Student: The target is FAD synthase (ribL) from Halorubrum lacusprofundi: MTRVVAQGTFDLLHPGHVHYLEDAATYGDELHAIVARRTNVTHKPAPILCAEQRRDMVAALTAVDEAHLGHPEDVFVPIQRLDPDVIVLGFDQHHDEADIAAALAERGIDCRVERASGRDPRYEDELLSSGDIVDRILKQRGSDCDGAREGQR

The starting binder is an antibody Fv, with each chain numbered sequentially: VH: EVQLVQSGAEVKKPGESLKISCKGSGYSFTTYKIGWVRQMPGKGLEWMGFIWPQDSDTRYSPSFQGQVTISADKSISTAYLQWSSLKASDTAMYYCAKPWRFGDRWPFDYWGQGTLVTVSS VL: DIVMTQSPDSLAVSLGERATINCKSSKSILYSDRNKNYLAWYQQKPGQPPKLLIYWASTLESGVPDRFSGSGSGTDFTLTISSLQAEDVAVYYCQQYYRLPHTFGQGTKVEIK

Here is the predicted structure of the unmutated complex.
Amino acid sequence: MTRVVAQGTFDLLHPGHVHYLEDAATYGDELHAIVARRTNVTHKPAPILCAEQRRDMVAALTAVDEAHLGHPEDVFVPIQRLDPDVIVLGFDQHHDEADIAAALAERGIDCRVERASGRDPRYEDELLSSGDIVDRILKQRGSDCDGAREGQR
Amino acid sequence: EVQLVQSGAEVKKPGESLKISCKGSGYSFTTYKIGWVRQMPGKGLEWMGFIWPQDSDTRYSPSFQGQVTISADKSISTAYLQWSSLKASDTAMYYCAKPWRFGDRWPFDYWGQGTLVTVSS
Amino acid sequence: DIVMTQSPDSLAVSLGERATINCKSSKSILYSDRNKNYLAWYQQKPGQPPKLLIYWASTLESGVPDRFSGSGSGTDFTLTISSLQAEDVAVYYCQQYYRLPHTFGQGTKVEIK
């Protein structure tokens, strides 16, 4: 039984997240998703949704056998707990596979590191990132007036 | 020397609560999971579940989910097995045991001496 | 759940003779990528906790006499005691640790004939 770990913020779910998790699931028999705590999301805007809600939404996806909250201080704690066979990095994650592999080896985790494929758009106007969803919301619904006074803006 | 030392035998009545203990020594207590195994009189071994003291992650066999509580106090290197309301069918020997690595796909290399729990009217 | 079934339930063997215990899993417990069978054997002597004898189906735990050996793969496994000693009177259990819950076989009692 091959255990796979995927990890990410998984804020506003989109088809890019679903593709990542589906692709990760192909590496083994059991997919565990680790949902990052807000305190560990330092390289991009803070997530809109709380960690528990993000975990619950990820857990509902067919590809995911179990979803877990990340550790507030040490991101490797849940990875060590699960002791996976494969960790699959997201397509666009900046982490170097070699750096991740070294950190796992330091902790005695015998695990190979893979990277998921990217997802091509399937539909016109499909949004494949949480940032794109936020931008669309702001463009369509981000008016600051219900009857704007001209020249005040 | 690795040791798992369990609390002493218990004689209880149905409906009473009980918490039995397993103290680990001779190793880093939080590094490895502590599992609990039931052996009913004259019967085989039953895997009940485990806890990882590092983060309190707890897993139960479906047969024991909701029937017992597994916990740990890492400040005193002790794991617990707890019933809120004992039944006569809880009469058994209870062992704690640990593997030699983190993760959950390792067998048990060290076992406690066992705690006999007797529940009778 | 993966069901573990041992045979026989009990076995009487003369001192110095070979004892053979079988264990079958309801699903394969071979991790083919690592070529590991996630099977353990335990010995439980009367009044004592279980003791690990073998893991990964065939690897002897430190301090276990070499008259004990394990074999098999996938779903069919065997514990062999090549020359039974008086101190080998015990109940023997197989256990899979391939996936949760980590189920045990029902046990095989070994006695001196």

What is the site like?

Tutor: It includes the target's helical Val77, Gln80 and Arg81, strand residues Arg3 and Glu66, and loop residues such as Met1, Thr2, His71, Asp83, Asp85, Gly108 and Ile109. All structures and effects here come from comparing computer predictions of the complex, not from measurements.

Student: With the starting design as the reference, what does heavy Gln54Ser/Asp55Leu do?

Tutor: Computed binding goes down. These changes shorten a polar side chain in CDR-H2 and replace an acid with a hydrophobic residue. Neither design is placed reliably on the target, so contacts cannot explain the result.

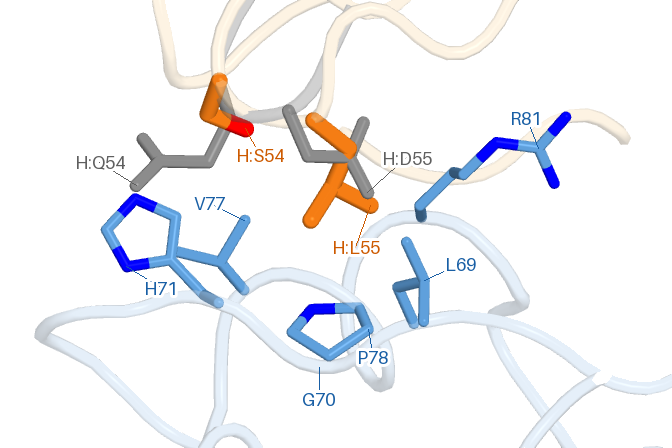
Heavy Gln54Ser/Asp55Leu near target His71, Val77 and Arg81, with the old binder overlaid on the new pose, old side chains gray, new ones orange and target residues blue. Each close-up shows one of several predicted models, with close polar atoms joined by dashes; only those that persist from model to model count as bonds in the text.

Student: What about heavy Gln54Ser/light Arg34Lys?

Tutor: Predicted binding is reduced. Lysine keeps the positive charge in CDR-L1, but the binding mode remains uncertain, and neither change can be blamed alone.

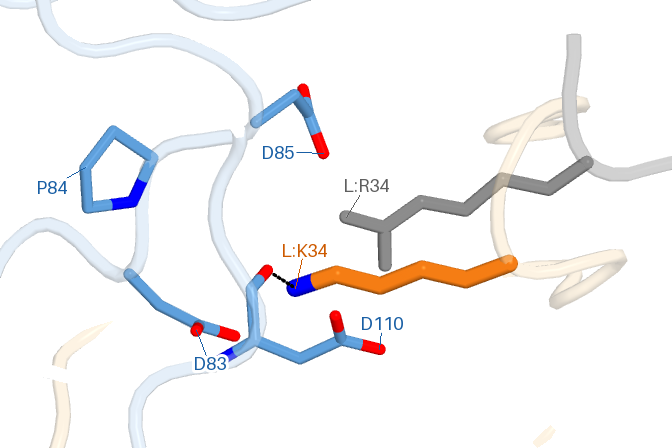
Light Arg34Lys near target Asp83, Asp85 and Asp110.

Student: And heavy Arg105Ser/light Tyr98Phe?

Tutor: The pair is computed to be unfavorable. It removes a charge from CDR-H3 and a hydroxyl from CDR-L3, again without a dependable structure to interpret.

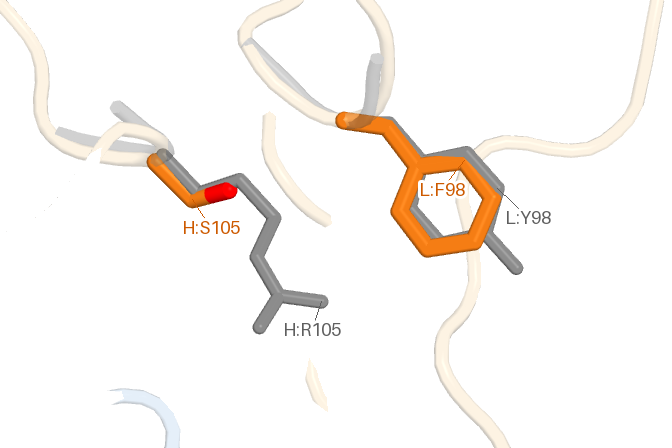
Heavy Arg105Ser/light Tyr98Phe, with the old binder overlaid on the new pose and no target residue near enough to draw.

Student: How does heavy Gln54Ala/light Arg34Lys fare?

Tutor: Predicted binding is improved, and this becomes the reference. The complex is now well defined: heavy Ala54 grazes target His71 and Val77, while light Lys34 forms a salt bridge with target Asp85. The earlier variant with this lysine differs only in having serine at heavy 54, so alanine is the preferred residue, perhaps because a small nonpolar group suits the neighboring valine.

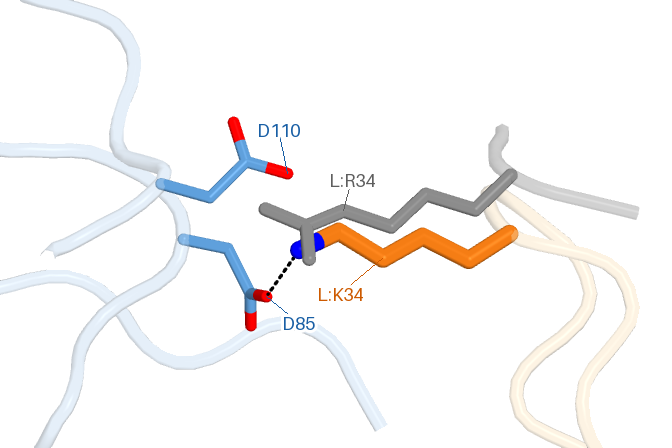
Light Arg34Lys near target Asp85 and Asp110.

Student: From there, what does heavy Ala54Gln/Arg105Gln do?

Tutor: Computed binding goes down sharply, and the placement becomes uncertain. In the reference, heavy Arg105 pairs with target Asp85 and hydrogen-bonds to the backbone of target Met1 and Asp83, despite the like charge of target Arg3 nearby. Glutamine cannot keep the salt bridge, but losing the alanine may also matter.

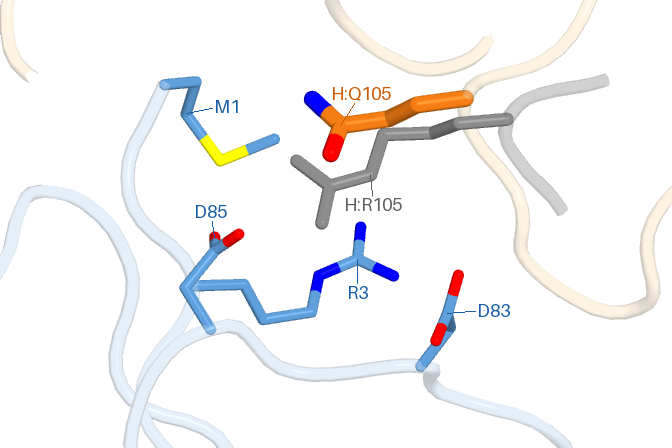
Heavy Arg105Gln near target Met1, Arg3, Asp83 and Asp85.

Student: And heavy Ala54Gln/light Tyr31Thr?

Tutor: The predicted effect is strongly negative, with no reliable complex. Light Tyr31 lies against target Met1, Thr2 and Asp85 in the reference and hydrogen-bonds to that aspartate. Threonine is probably too short to do the same, though its effect is not isolated.

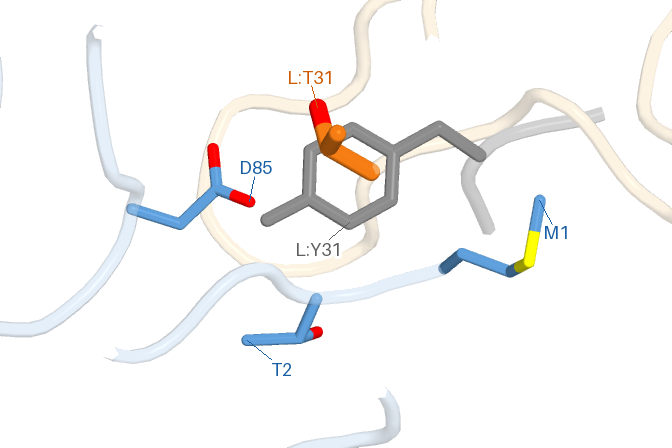
Light Tyr31Thr near target Met1, Thr2 and Asp85.

Student: What about heavy Ala54Gln/Asp104Pro?

Tutor: It is predicted to be very harmful. Heavy Asp104 forms a salt bridge with target Arg3 in the reference, whereas the variant has no settled position. Proline removes the charge and restricts the backbone, either of which could add to any cost of the glutamine.

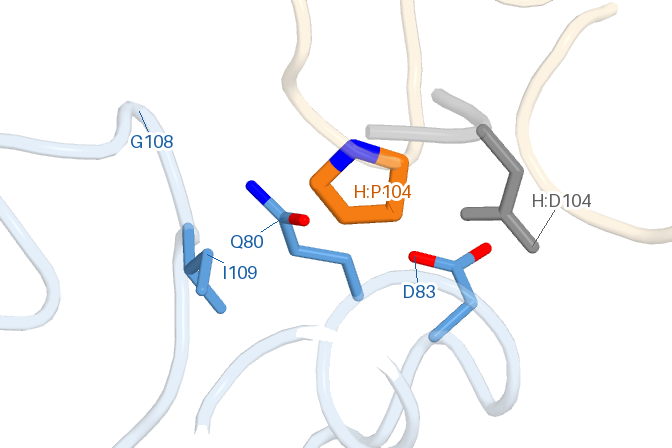
Heavy Asp104Pro near target Gln80, Asp83, Gly108 and Ile109, with the old binder overlaid on the new pose.

Student: And heavy Ala54Gln/light Lys34Glu?

Tutor: Predicted binding is greatly reduced, and the docking is again unclear. Glutamate would put a negative charge where lysine pairs with target Asp85, so repulsion is plausible. Still, these four variants all share heavy Ala54Gln, which alone could account for much of each loss.

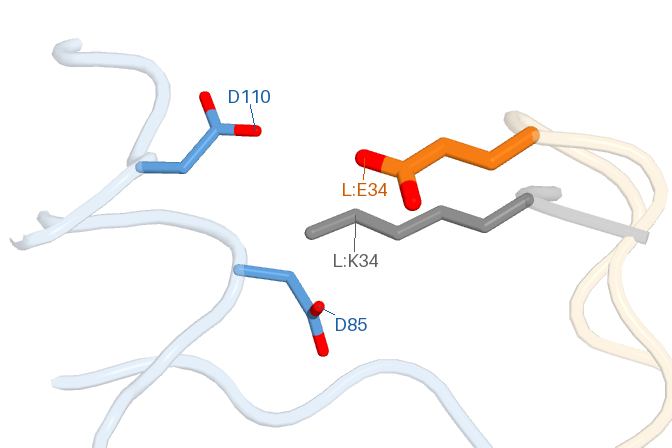
Light Lys34Glu near target Asp85 and Asp110.

Student: What does heavy Lys33Trp do?

Tutor: Computed binding goes up, so the tryptophan joins the reference. The CDR-H1 lysine has no consistent partner, while tryptophan rests against target Arg81. An aromatic face probably suits arginine better than another positive charge does. Light Tyr31 also gains a hydrogen bond to target Thr2.

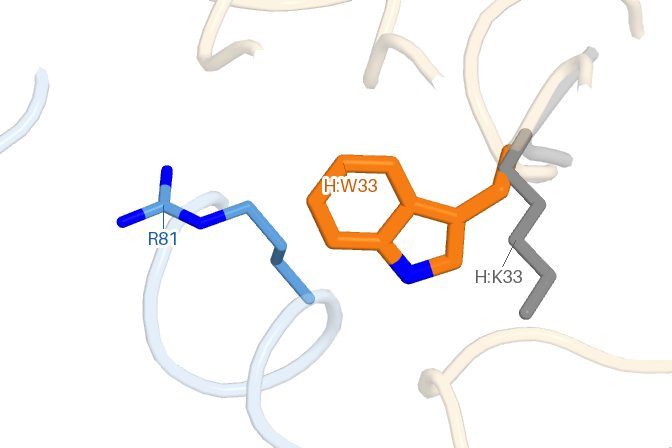
Heavy Lys33Trp near target Arg81.

Student: How about heavy Gly103Gln?

Tutor: That is computed to be highly unfavorable. The glycine just brushes target Gln80, Arg81 and Asp83, and with glutamine no trustworthy arrangement emerges. There may be no room for a side chain, or the loop may need glycine's backbone freedom.

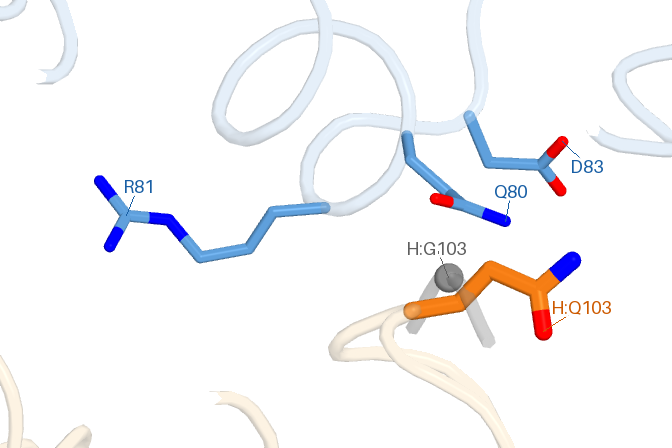
Heavy Gly103Gln near target Gln80, Arg81 and Asp83.

Student: And heavy Phe102Gln?

Tutor: Computed binding goes far down. The phenylalanine nestles against target Gln80, Asp83, Gly108 and Ile109, while the variant cannot be placed with confidence. A flexible polar side chain seems a poor substitute for that broad nonpolar ring.

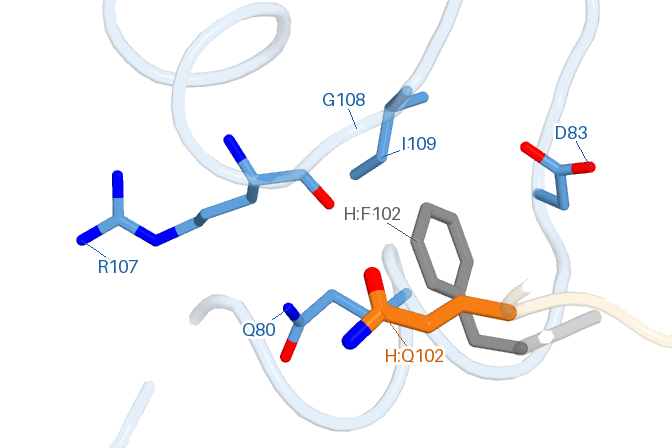
Heavy Phe102Gln near target Gln80, Asp83, Gly108 and Ile109.

Student: What happens with heavy Trp106Thr?

Tutor: The predicted effect is positive, and the change is carried forward. Tryptophan only skims target Asp83, and threonine makes no lasting contact, so the contacts do not explain the gain. Less bulk may help CDR-H3 settle.

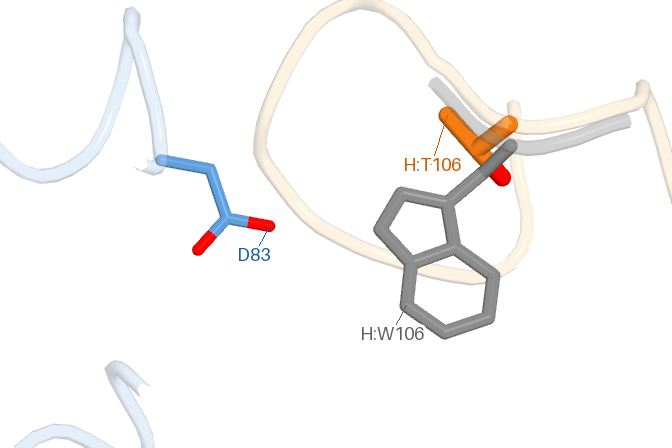
Heavy Trp106Thr near target Asp83.

Student: And light Tyr31Trp?

Tutor: Predicted binding is essentially unchanged, and the reference keeps tyrosine. Tryptophan still covers target Met1, Thr2 and Asp85, keeping the hydrogen bond to Thr2 but not the one to Asp85. Light Asp33 also loses its hydrogen bond to target Thr2, and light Lys34 its salt bridge. The larger ring may compensate through packing.

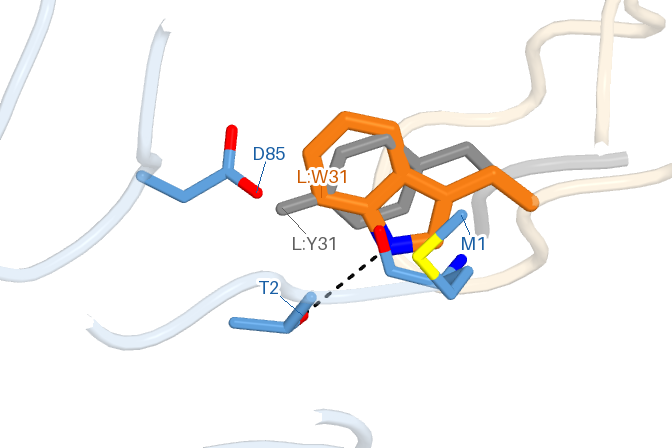
Light Tyr31Trp near target Met1, Thr2 and Asp85.

Student: What about heavy Trp52Phe?

Tutor: It is predicted to be helpful and gives a new reference. Phenylalanine keeps tryptophan's contacts with target Gln80 and Arg81 and adds Val77. Heavy Trp33 gains a hydrogen bond to the backbone of target Arg81, and heavy Asp55 now presses against that residue. The smaller ring may let both loops fit more closely.

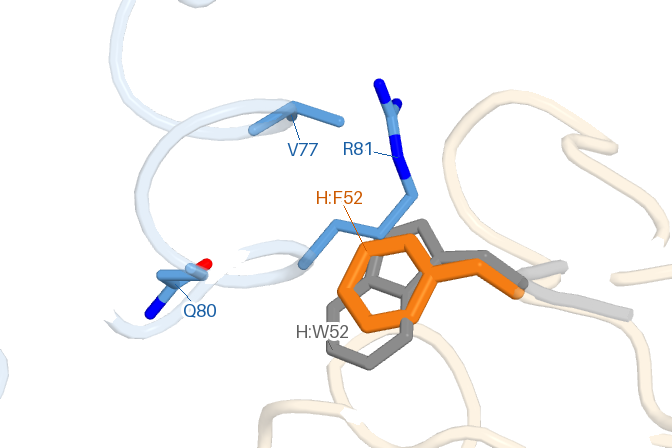
Heavy Trp52Phe near target Val77, Gln80 and Arg81.

Student: And heavy Arg101Lys?

Tutor: Predicted binding is slightly reduced, so arginine stays. Lysine retains the salt bridge with target Asp83 but loses the hydrogen bond to the target Gly108 backbone, suggesting that arginine's branched tip serves both partners. Heavy Thr31 gains packing against target Gln80 as heavy Phe52 loses it. Heavy Phe102 also loses its packing with target Ile109, and light Lys34 its salt bridge.

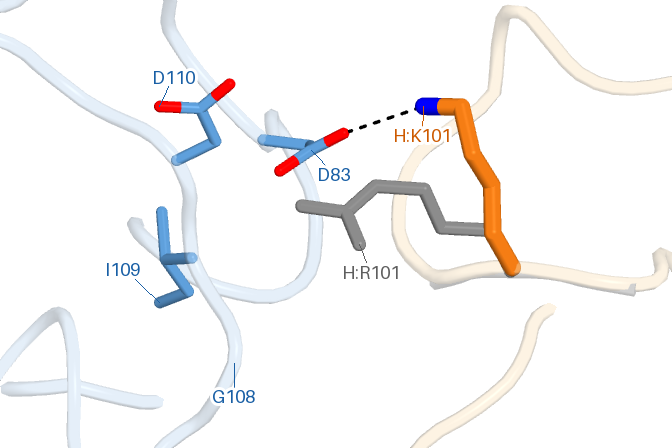
Heavy Arg101Lys near target Asp83, Gly108, Ile109 and Asp110.

Student: Which design comes out best overall?

Tutor: The one with heavy Lys33Trp/Trp52Phe/Gln54Ala/Trp106Thr and light Arg34Lys, whose computed binding is far above that of the start: VH: EVQLVQSGAEVKKPGESLKISCKGSGYSFTTYWIGWVRQMPGKGLEWMGFIFPADSDTRYSPSFQGQVTISADKSISTAYLQWSSLKASDTAMYYCAKPWRFGDRTPFDYWGQGTLVTVSS VL: DIVMTQSPDSLAVSLGERATINCKSSKSILYSDKNKNYLAWYQQKPGQPPKLLIYWASTLESGVPDRFSGSGSGTDFTLTISSLQAEDVAVYYCQQYYRLPHTFGQGTKVEIK

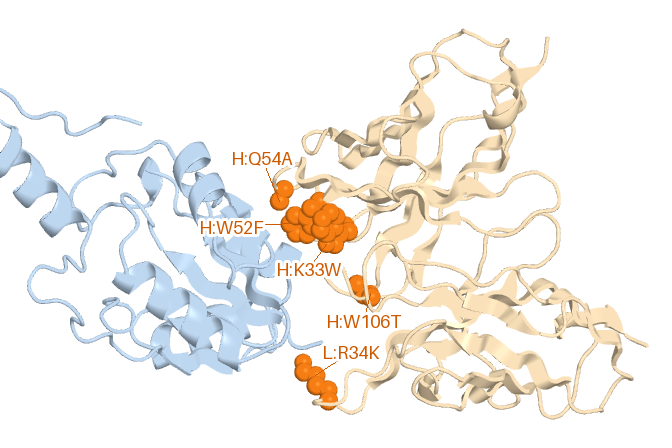
The whole final complex, with the target pale blue, the binder pale orange and side chains that differ from the start as orange spheres.

Student: So what does this target want from a binder?

Tutor: Around target Val77 to Arg81, the predictions favor tryptophan at heavy 33, phenylalanine at heavy 52 and a small nonpolar alanine at heavy 54. Heavy Asp55 and Asp57 add modelled salt bridges to target Arg81.

In CDR-H3, they favor an aromatic Phe102, a compact Gly103, threonine over tryptophan at 106 and, mildly, arginine over lysine at 101. At light 31, either tyrosine or tryptophan can cover the target's N-terminus. The model also matches heavy Asp104 with target Arg3, and heavy Arg105 and light Lys34 with target Asp85, though no variant isolates those charges.

The predictions argue most clearly against glutamine at heavy 102 or 103, and disfavor serine and probably glutamine at heavy 54. With less certainty, they discourage a short side chain at light 31 and removing or reversing those matched charges.